# Reshaping an antibody interface with Cas2

The target is the CRISPR-associated endoribonuclease Cas2 from Propionibacteriaceae: MRQDSHRYLIAYDVPDDKRRGHMAVTLKRFGLRVQFSVFMVDCSPSHVLVLQRELEDIMDRDQDSVLVSDLGLSKTADDRAVTWLGHSRYIVGDGSMII

The starting binder is an antibody Fv: VH: EVQLVESGGGLVQPGGSLRLSCAASGFTFSDYVMNWVRQAPGKGLEWVGEILFPEPGSTTHYAESVKGRFTISRDDSKNSLYLQMNSLKTEDTAVYYCARRPSSRSWKEGGLFQFDPWGQGTTVTVSS VL: DIVMTQTPLSLSVTPGQPASISCKSSQSLVYDDSFIILNWVLQKPGQSPQRLIYENSNRASGVPDRFSGSGSGTDFTLKISRVEAEDVGVYYCMQYDAWFTFGQGTKLEIK

Predicted complex (target, then binder):
């Protein structure tokens, strides 16, 4: 992981089944699904622009919404920016999820 | 007519190197994600890697079996896809296909992750 | 790593009879109870692979309606309602949830 890597929280609300499926598969190539429509992505700020373009090409701007939030440097983001309530899901350093 | 034609296959010793080419025609090459898929003799299909369209800079992804040894590149001015294979092993012996899949801009008629077309393949033999 | 397991690995069918090929994944290929991330690919003898079925149940352009895909979760089936001579070849299922993995292939032959 590069020193300048950031953690992004990406959430979407897409009513169409096919567009929603394509969004999820695309996001999985960049990050890890942490909730039904929520992904965490560790990448450089320049690389997230590639992902944003991919999502914009899939989405219908009139019907869909995608939220992208920069949680800061990946090394510190879990400890400072993320709190889990209830059944905890957390990401191990290699991108694996422990349920 | 959309066409993909591979070339550059041959016989090479273990530890050697080889560069494959794939010439594309009949479509806007820069709008598509290009892939390499291989098939060992008498075996099934194995995905090798992909290269996204060129902006910004071409992002590549590789199967674990080839990571660090193979490099995918593209030259959109020549409508060409390349596979540089280094440190070749006998298990790399296969027919190598190039294959096109839609980008996020071109998927509407089919699935985003459907390979069409496939090239005719070029044979790589890694043998002592 | 998602493992794709096909059965049978070989199938010999009398012309006009149905054929059924099973594909099982090591984990679910269904997003949101609605989107299935599985394709079928056909490789005819001496030819390159060609698209057949995408997103589990959609026939690619030019594929006859005797071909159908079904299934959900981890279990998927390709059916040919009446096998014809041009259907011979090797059929692969392919997942695209985690990059791309193909099943071992099922060789279809005519008796």
């Amino acid at each position: 992981m590069r020193q300048d890597s950031h953690r992004y929280l990406i959430a979407y609300d897409v009513p169409d089944d096919k567009r929603r499926g394509h969004m999820a598969v695309t996001l999985k190539r960049f990050g890890l699904r942490v909730q039904f429509s929520v992904f965490m992505v560790d990448c450089s700020p320049s690389h997230v622009l590639v992902l944003q373009r991919e999502l914009e090409d899939i989405m219908d701007r009139d019907q869909d919404s995608v939220l992208v939030s920069d949680l800061g440097l990946s090394k510190t983001a879990d400890d400072r920016a993320v709190t889990w309530l209830g059944h905890s899901r957390y990401i191990v350093g290699d991108g694996s999820m422990i349920i | 007519e959309v066409q993909l034609v591979e070339s550059g296959g041959g016989l090479v010793q273990p530890g050697g190197s080889l560069r494959l080419s794939c010439a594309a025609s009949g479509f806007t090459f820069s709008d598509y994600v290009m892939n390499w898929v291989r098939q060992a003799p008498g075996k099934g299909l194995e995905w090798v890697g992909e290269i996204l369209f060129p902006e910004p800079g071409s992002t590549t992804h590789y199967a674990e079996s080839v990571k660090g040894r193979f490099t995918i590149s593209r030259d959109d001015s020549k409508n060409s896809l390349y596979l540089q294979m280094n440190s070749l092993k006998t298990e790399d012996t296969a027919v190598y296909y190039c294959a096109r899949r839609p980008s996020s801009r071109s998927w509407k008629e089919g699935g985003l992750f459907q390979f069409d077309p496939w090239g005719q393949g070029t044979t790589v033999t890694v043998s002592s | 790593d998602i493992v794709m397991t096909q059965t049978p690995l070989s199938l010999s069918v009398t012309p006009g009879q149905p054929a059924s090929i099973s594909c099982k994944s090591s984990q679910s290929l269904v997003y949101d109870d609605s989107f299935i991330i599985l394709n079928w690919v056909l490789q005819k003898p001496g030819q390159s692979p060609q698209r057949l079925i995408y997103e589990n149940s959609n026939r690619a352009s030019g594929v006859p309606d005797r071909f159908s895909g079904s299934g959900s979760g981890t279990d998927f089936t390709l059916k040919i309602s009446r096998v014809e001579a041009e259907d011979v070849g090797v059929y692969y299922c392919m997942q695209y949830d985690a990059w791309f993995t193909f099943g071992q292939g099922t060789k279809l032959e005519i008796k």

The site is mostly helical. One stretch, Asp17 to Phe30, surrounds a small nonpolar patch with basic side chains. Another, His47 to Ile58, mixes charged and hydrophobic ones. Arg33 and Phe36 complete the surface.

Binder residues carry H: (heavy chain) or L: (light chain) and are numbered sequentially along each chain; target residues have no prefix. All structures here are predictions, and every effect on binding is computed from them rather than measured. Each variant is built from and compared with the incumbent, the best design so far.

## Variant 1

Q: L:Asp97 forms a salt bridge with Lys28, while H:Arg105 grazes Asp57 and L:Tyr54 grazes Lys18. What does H:R105K/L:Y54K/L:D97R do?

A: The modelled interaction gets far weaker, with no reliable pose. Placing positive charges near two target lysines probably causes repulsion, though no replacement is tested alone.

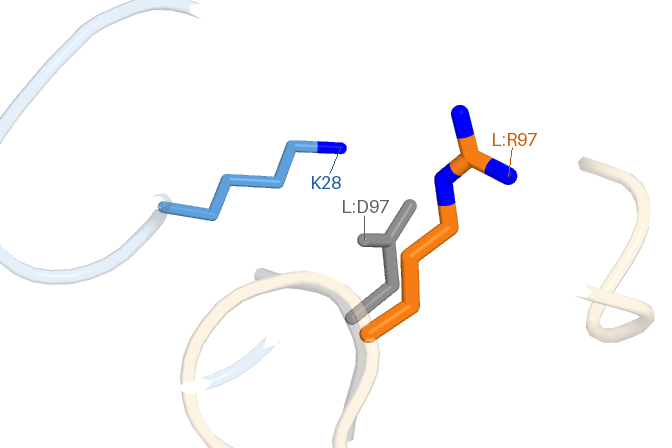
L:D97R beside Lys28, with the old side chain gray, the new one orange and the target residue blue. The close-ups each come from a single predicted structure, whose polar contacts are dashed; the text counts only contacts that most of the models share.

## Variant 2

Q: H:Phe53 rests on Glu54, L:Tyr96 makes a backbone hydrogen bond with Arg29, and L:Phe100 brushes that arginine. How does H:F53E/L:Y96F/L:F100Y fare?

A: It is predicted to bind more tightly and becomes the incumbent. L:Tyr100 lies against Arg29 and hydrogen-bonds to it, L:Phe96 keeps its bond and adds Val25, and H:Pro56 meets Arg53. These gains may outweigh placing H:Glu53 near the acidic Glu54 and Asp57.

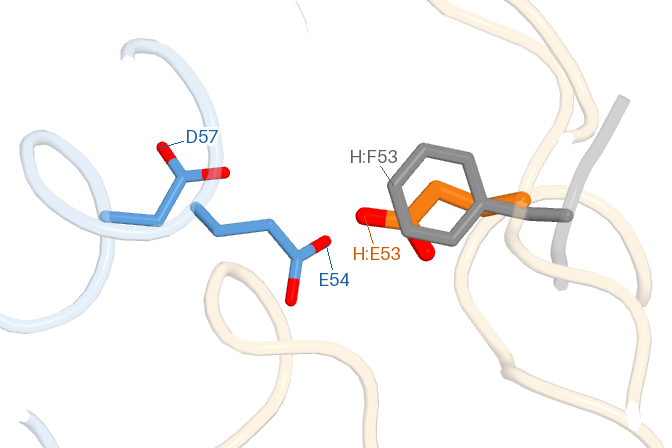
H:F53E with Glu54 and Asp57.

## Variant 3

Q: H:Gly110 has a backbone hydrogen bond with Lys18, and L:Ser34 touches Asp17. What follows from H:G110Q/L:S34T?

A: The modelled interaction strengthens, and both replacements are kept. L:Thr34 still touches Asp17, while H:Gln110 has no lasting partner. The benefit may be indirect: H:Glu53 gains a salt bridge with Arg53, and H:Leu52 settles against Glu54.

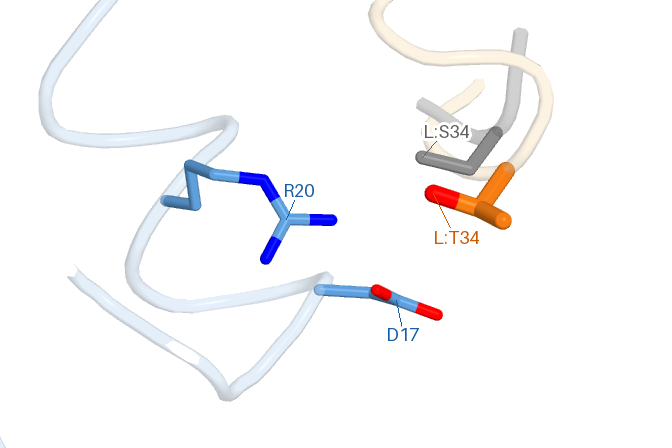
L:S34T with Asp17 and Arg20.

## Variant 4

Q: H:Ser104 sits against Asp57. What happens when H:S104G removes its side chain?

A: Predicted binding tightens, making this the incumbent. Glycine only skims Asp57 and H:Trp107 loses its bond to that residue's backbone, but H:Arg105 gains a salt bridge with Asp57 and H:Pro54 a backbone hydrogen bond with Arg53. Glycine's flexibility may let CDR-H3 settle differently.

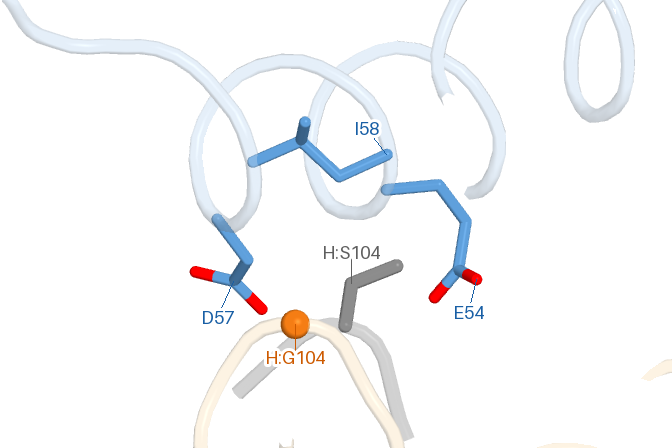
H:S104G with Glu54, Asp57 and Ile58.

## Variant 5

Q: L:Ala98 has no consistent target contact. Does lengthening it with L:A98M matter?

A: Predicted binding is essentially unchanged, so alanine stays. Methionine reaches Lys28, but that contact apparently adds little.

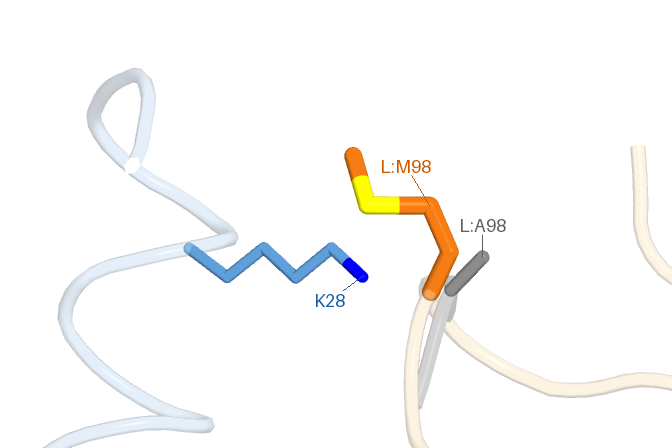
L:A98M beside Lys28.

## Variant 6

Q: H:Leu52 leans on Glu54, and L:Trp99 lies against Arg29 with a backbone hydrogen bond. What comes of H:L52D/L:W99E?

A: This variant is predicted to bind much more weakly and cannot be placed with confidence. Aspartate may repel Glu54, and glutamate, despite complementing Arg29 in charge, lacks tryptophan's broad face.

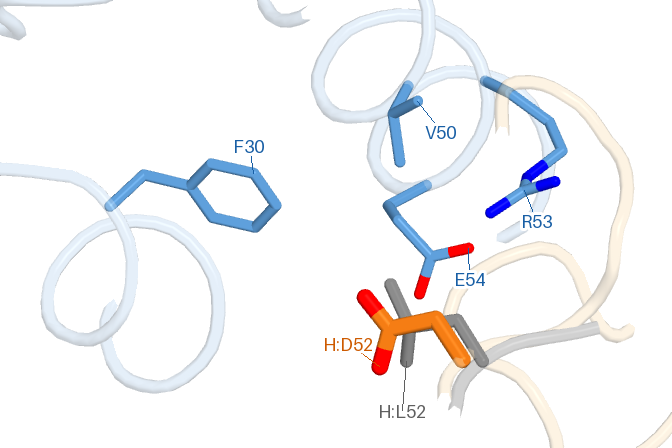
H:L52D overlaid on the incumbent's pose, with Phe30, Val50, Arg53 and Glu54.

## Variant 7

Q: L:Phe35 covers Lys18, Gly21 and His22, while L:Phe96 contacts Val25 and Arg29. What is the effect of L:F35N/L:F96Q?

A: The modelled interaction weakens sharply, leaving no dependable pose. Two polar amides probably cannot cover the helix as the rings do.

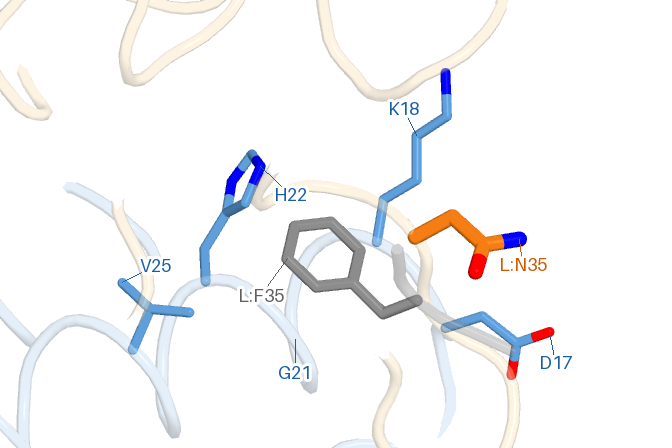
L:F35N with Lys18, Gly21 and His22.

## Variant 8

Q: L:Tyr31 rests on Ala24 and Val25, and L:Thr34 on Asp17. How does L:Y31L/L:T34R compare?

A: Predicted binding is about level, and the incumbent remains. Leucine makes only light contacts, while arginine forms a salt bridge with Asp17 but approaches the like-charged Arg20. Gains and losses may cancel.

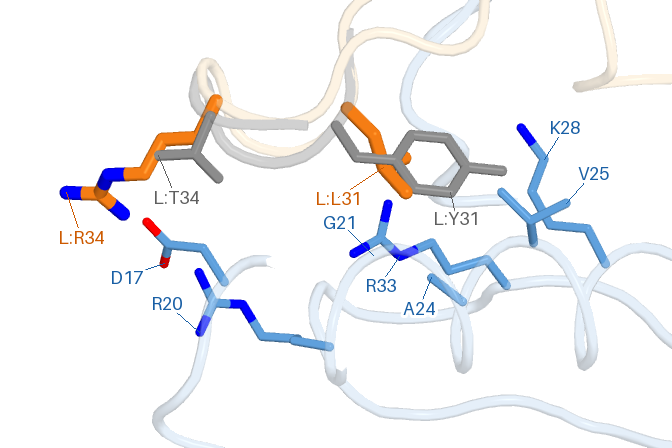
L:Y31L/L:T34R with Asp17, Arg20, Ala24 and Val25.

## Variant 9

Q: H:Leu112 touches Ile58 and His22, making a backbone hydrogen bond with the latter. L:Thr34 meets Asp17, and L:Phe35 covers Lys18, Gly21 and His22. What about H:L112P/L:T34G/L:F35Y?

A: Much weaker binding is predicted, without a trustworthy pose. Proline restricts the backbone and lacks an amide hydrogen, making it a plausible cause, but either light-chain replacement could contribute.

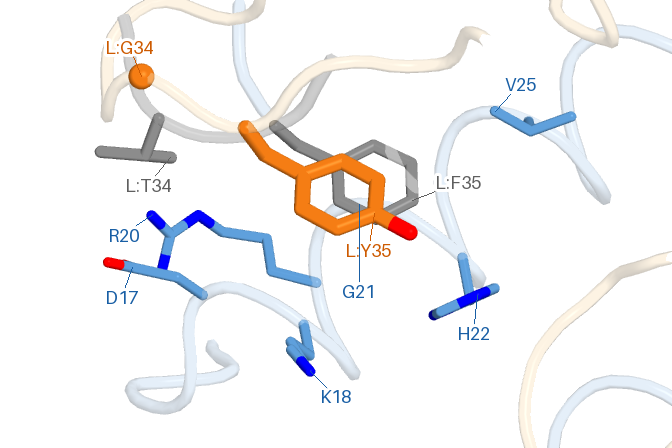
L:T34G/L:F35Y overlaid on the incumbent's pose, with Asp17, Lys18, Gly21 and His22.

## Variant 10

Q: The L:Tyr31 ring lies over Ala24 and Val25. What does L:Y31N do alone?

A: The modelled interaction gets far weaker. Asparagine hydrogen-bonds to Lys28 and Arg33 instead, L:Thr34 leaves Asp17, and L:Asp33 pairs with Arg20 but nears Asp17. New polar bonds seem a poor trade for covering the nonpolar patch.

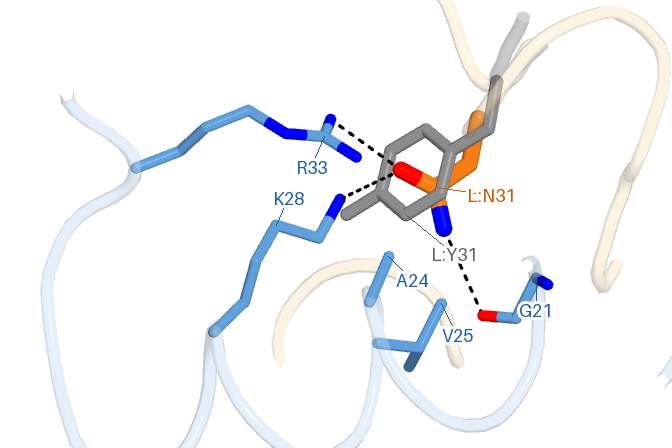
L:Y31N with Ala24, Val25, Lys28 and Arg33.

## Variant 11

Q: H:Thr59 touches and hydrogen-bonds to His47, as L:Tyr100 does to Arg29. Where does H:T59V/L:Y100M lead?

A: It is predicted to bind far more weakly. Valine contacts His47 and Val50, methionine hardly reaches Arg29, and both hydrogen bonds disappear, along with that of L:Trp99. One or both hydroxyl groups probably matter.

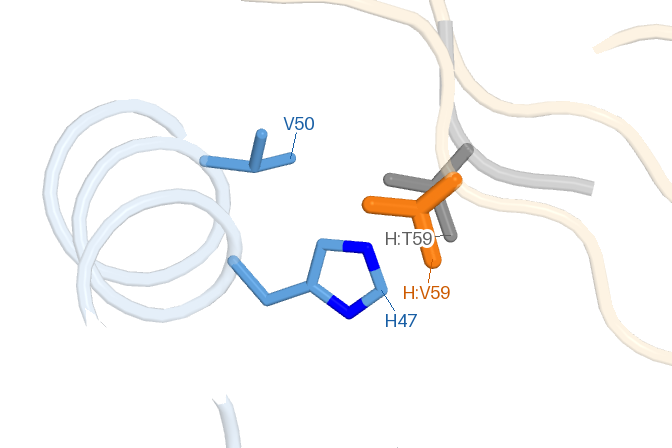
H:T59V with His47 and Val50.

## Variant 12

Q: L:Thr34 meets Asp17, and L:Phe35 spans Lys18, Gly21 and His22. What results from L:T34K/L:F35K?

A: Predicted binding weakens greatly, and no convincing pose emerges. Since position 34 accepts arginine in variant 8, the likelier culprit is trading the ring for a positive charge beside Lys18.

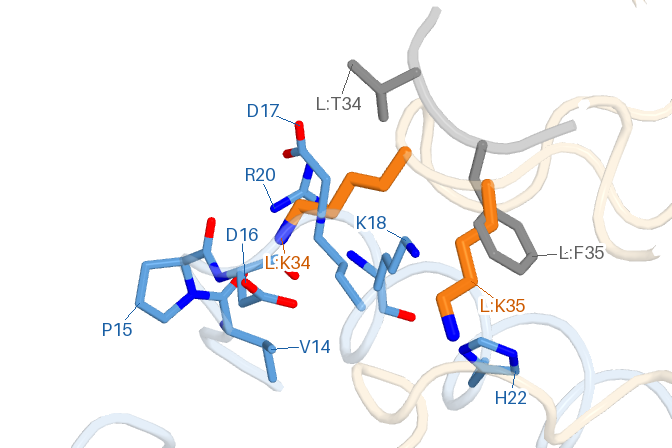
L:T34K/L:F35K overlaid on the incumbent's pose, with Asp17, Lys18, Arg20 and His22.

## Variant 13

Q: L:Tyr31 and L:Phe35 line the helix from Lys18 to Val25, and L:Asp97 pairs with Lys28. How does L:Y31D/L:F35Y/L:D97N perform?

A: The modelled interaction is much weaker. L:Asp31 forms salt bridges with Lys28 and Arg33, and L:Tyr35 stays on the helix, but L:Asn97 lacks the Lys28 bridge and L:Asp32 loses its bridge to Arg20. As in variant 10, polar contacts apparently cannot replace nonpolar packing.

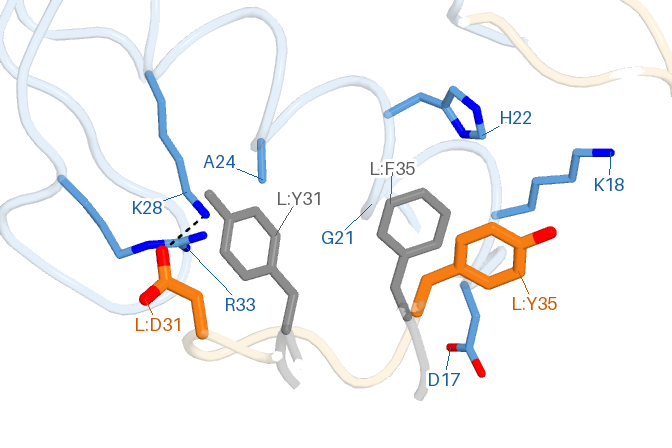
L:Y31D/L:F35Y with Lys18, His22, Lys28 and Arg33.

## Variant 14

Q: H:Gly104 skims Asp57, H:Leu112 contacts His22 and Ile58, and L:Trp99 lies against Arg29. What does H:G104S/H:L112P/L:W99H bring?

A: Binding is predicted to be far weaker. Serine hydrogen-bonds to Asp57, but proline retains only the packing against His22, histidine scarcely meets Arg29, and H:Glu53 lets go of Arg53. The cost may be shared, as serine is already less favored in variant 4's comparison.

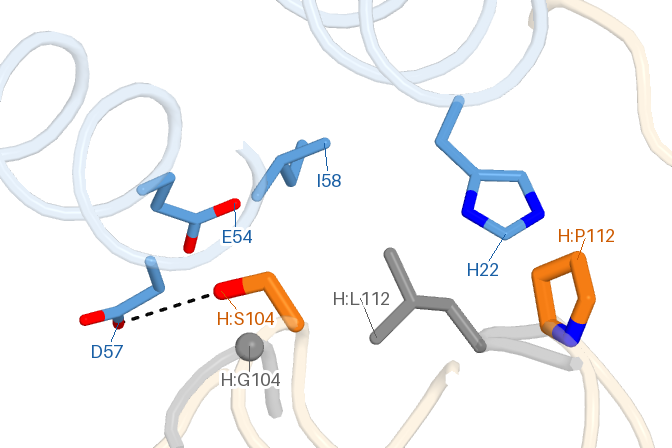
H:G104S/H:L112P with His22, Glu54, Asp57 and Ile58.

## Variant 15

Q: H:Glu55 makes a backbone hydrogen bond with Arg53. Does H:E55G change anything?

A: The modelled interaction gets weaker. The bond disappears, and neighboring H:Pro56 loses Val50 and Arg53. Glycine may loosen a loop whose shape supports these contacts.

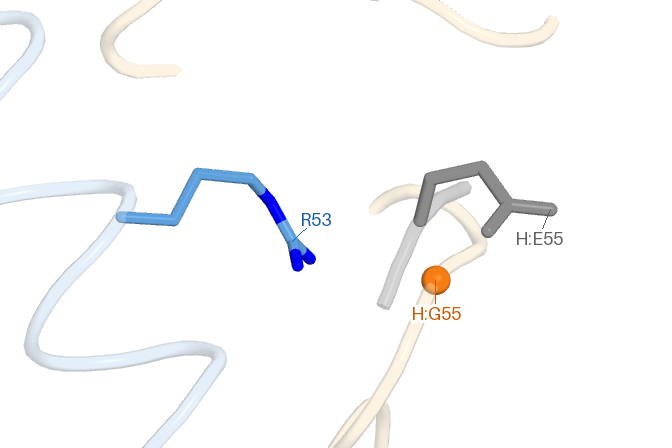
H:E55G beside Arg53.

## Variant 16

Q: H:Glu53 holds Arg53 through a salt bridge and a backbone hydrogen bond, yet sits near Glu54 and Asp57. Which way does H:E53S go?

A: It is predicted to bind more weakly. Serine makes no stable contact, and H:Pro54 and H:Glu55 also lose their bonds to Arg53. The salt bridge may position that arginine for the whole loop.

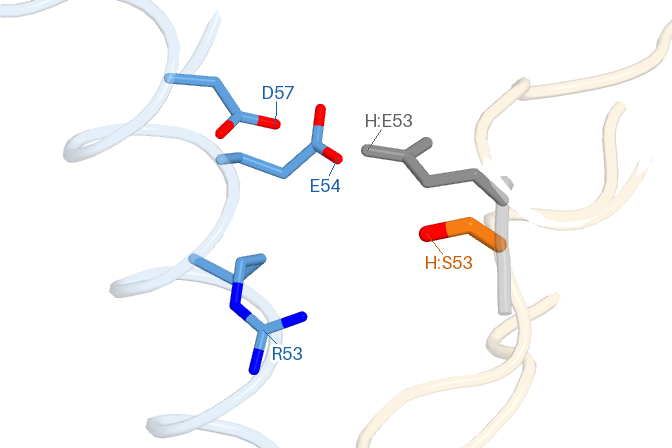
H:E53S with Arg53, Glu54 and Asp57.

## Variant 17

Q: H:Glu50 brushes Arg29, H:Leu52 touches Glu54, and L:Phe35 covers Lys18, Gly21 and His22. What happens with H:E50R/H:L52Y/L:F35L?

A: The modelled interaction becomes much weaker. Tyrosine adds contacts with Phe30 and Val50, but H:Arg50 presses against the like-charged Arg29 and leucine misses Lys18. Repulsion and lost coverage plausibly dominate.

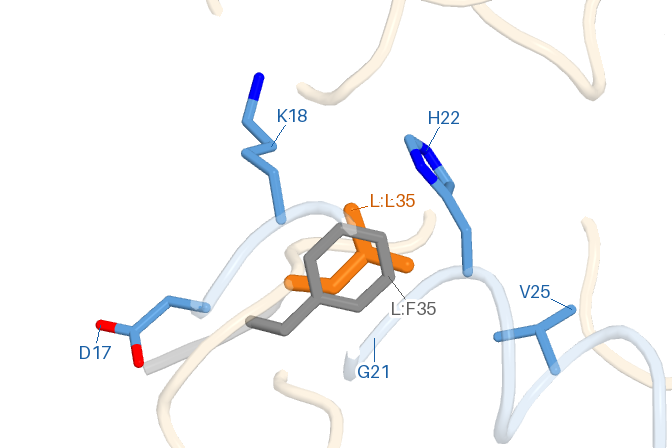
L:F35L with Lys18, Gly21 and His22.

## Variant 18

Q: H:Glu55 engages Arg53 through a backbone hydrogen bond. What if H:E55D shortens its side chain?

A: Predicted binding hardly moves, and glutamate stays. Aspartate preserves the bond, suggesting that loop shape matters more here than side-chain length.

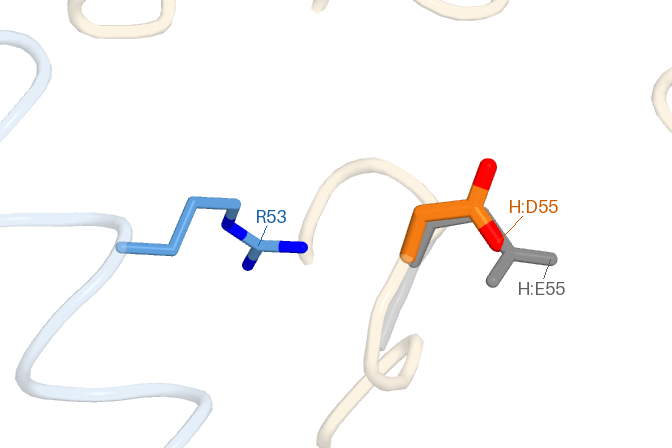
H:E55D beside Arg53.

## What this target wants

The best design is variant 4, predicted to bind far more tightly than the start. It carries H:F53E/H:S104G/H:G110Q and L:S34T/L:Y96F/L:F100Y: VH: EVQLVESGGGLVQPGGSLRLSCAASGFTFSDYVMNWVRQAPGKGLEWVGEILEPEPGSTTHYAESVKGRFTISRDDSKNSLYLQMNSLKTEDTAVYYCARRPSGRSWKEQGLFQFDPWGQGTTVTVSS VL: DIVMTQTPLSLSVTPGQPASISCKSSQSLVYDDTFIILNWVLQKPGQSPQRLIYENSNRASGVPDRFSGSGSGTDFTLKISRVEAEDVGVYYCMQFDAWYTFGQGTKLEIK

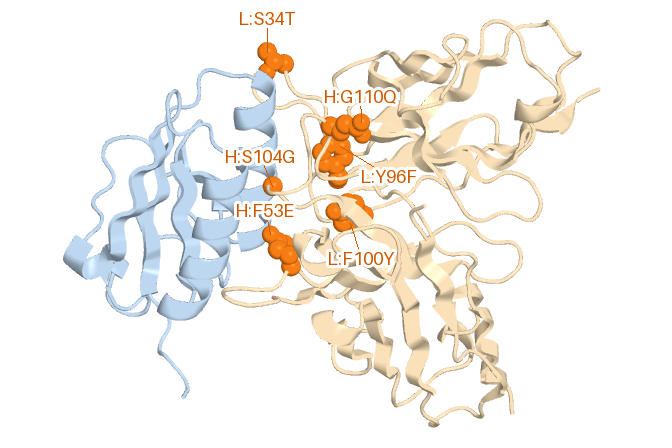
The final complex, with Cas2 pale blue, the binder pale orange and side chains that differ from the start as orange spheres.

Along the basic helix, the predictions favor aromatic and nonpolar coverage. L:Tyr31, L:Phe96 and H:Phe113 surround Val25, while L:Phe35, H:Trp107 and H:Leu112 meet His22. L:Trp99 and L:Tyr100 offer Arg29 both rings and hydrogen bonds. The acids L:Asp32 and L:Asp97 supplement this packing by pairing with Arg20, Arg33 and Lys28.

On the other helix, they favor glutamate at H:53 for Arg53, either acid over glycine at H:55, and glycine over serine at H:104, with H:Arg105 reaching Asp57 and the H:Thr59 hydroxyl near His47.

They argue against exchanging these rings for polar or charged side chains, placing proline at H:112, or adding positive charge beside Lys18, Lys28 or Arg29. Single replacements support the preferences at L:31, H:53, H:55 and H:104; the rest are inferred from combined replacements or modelled contacts.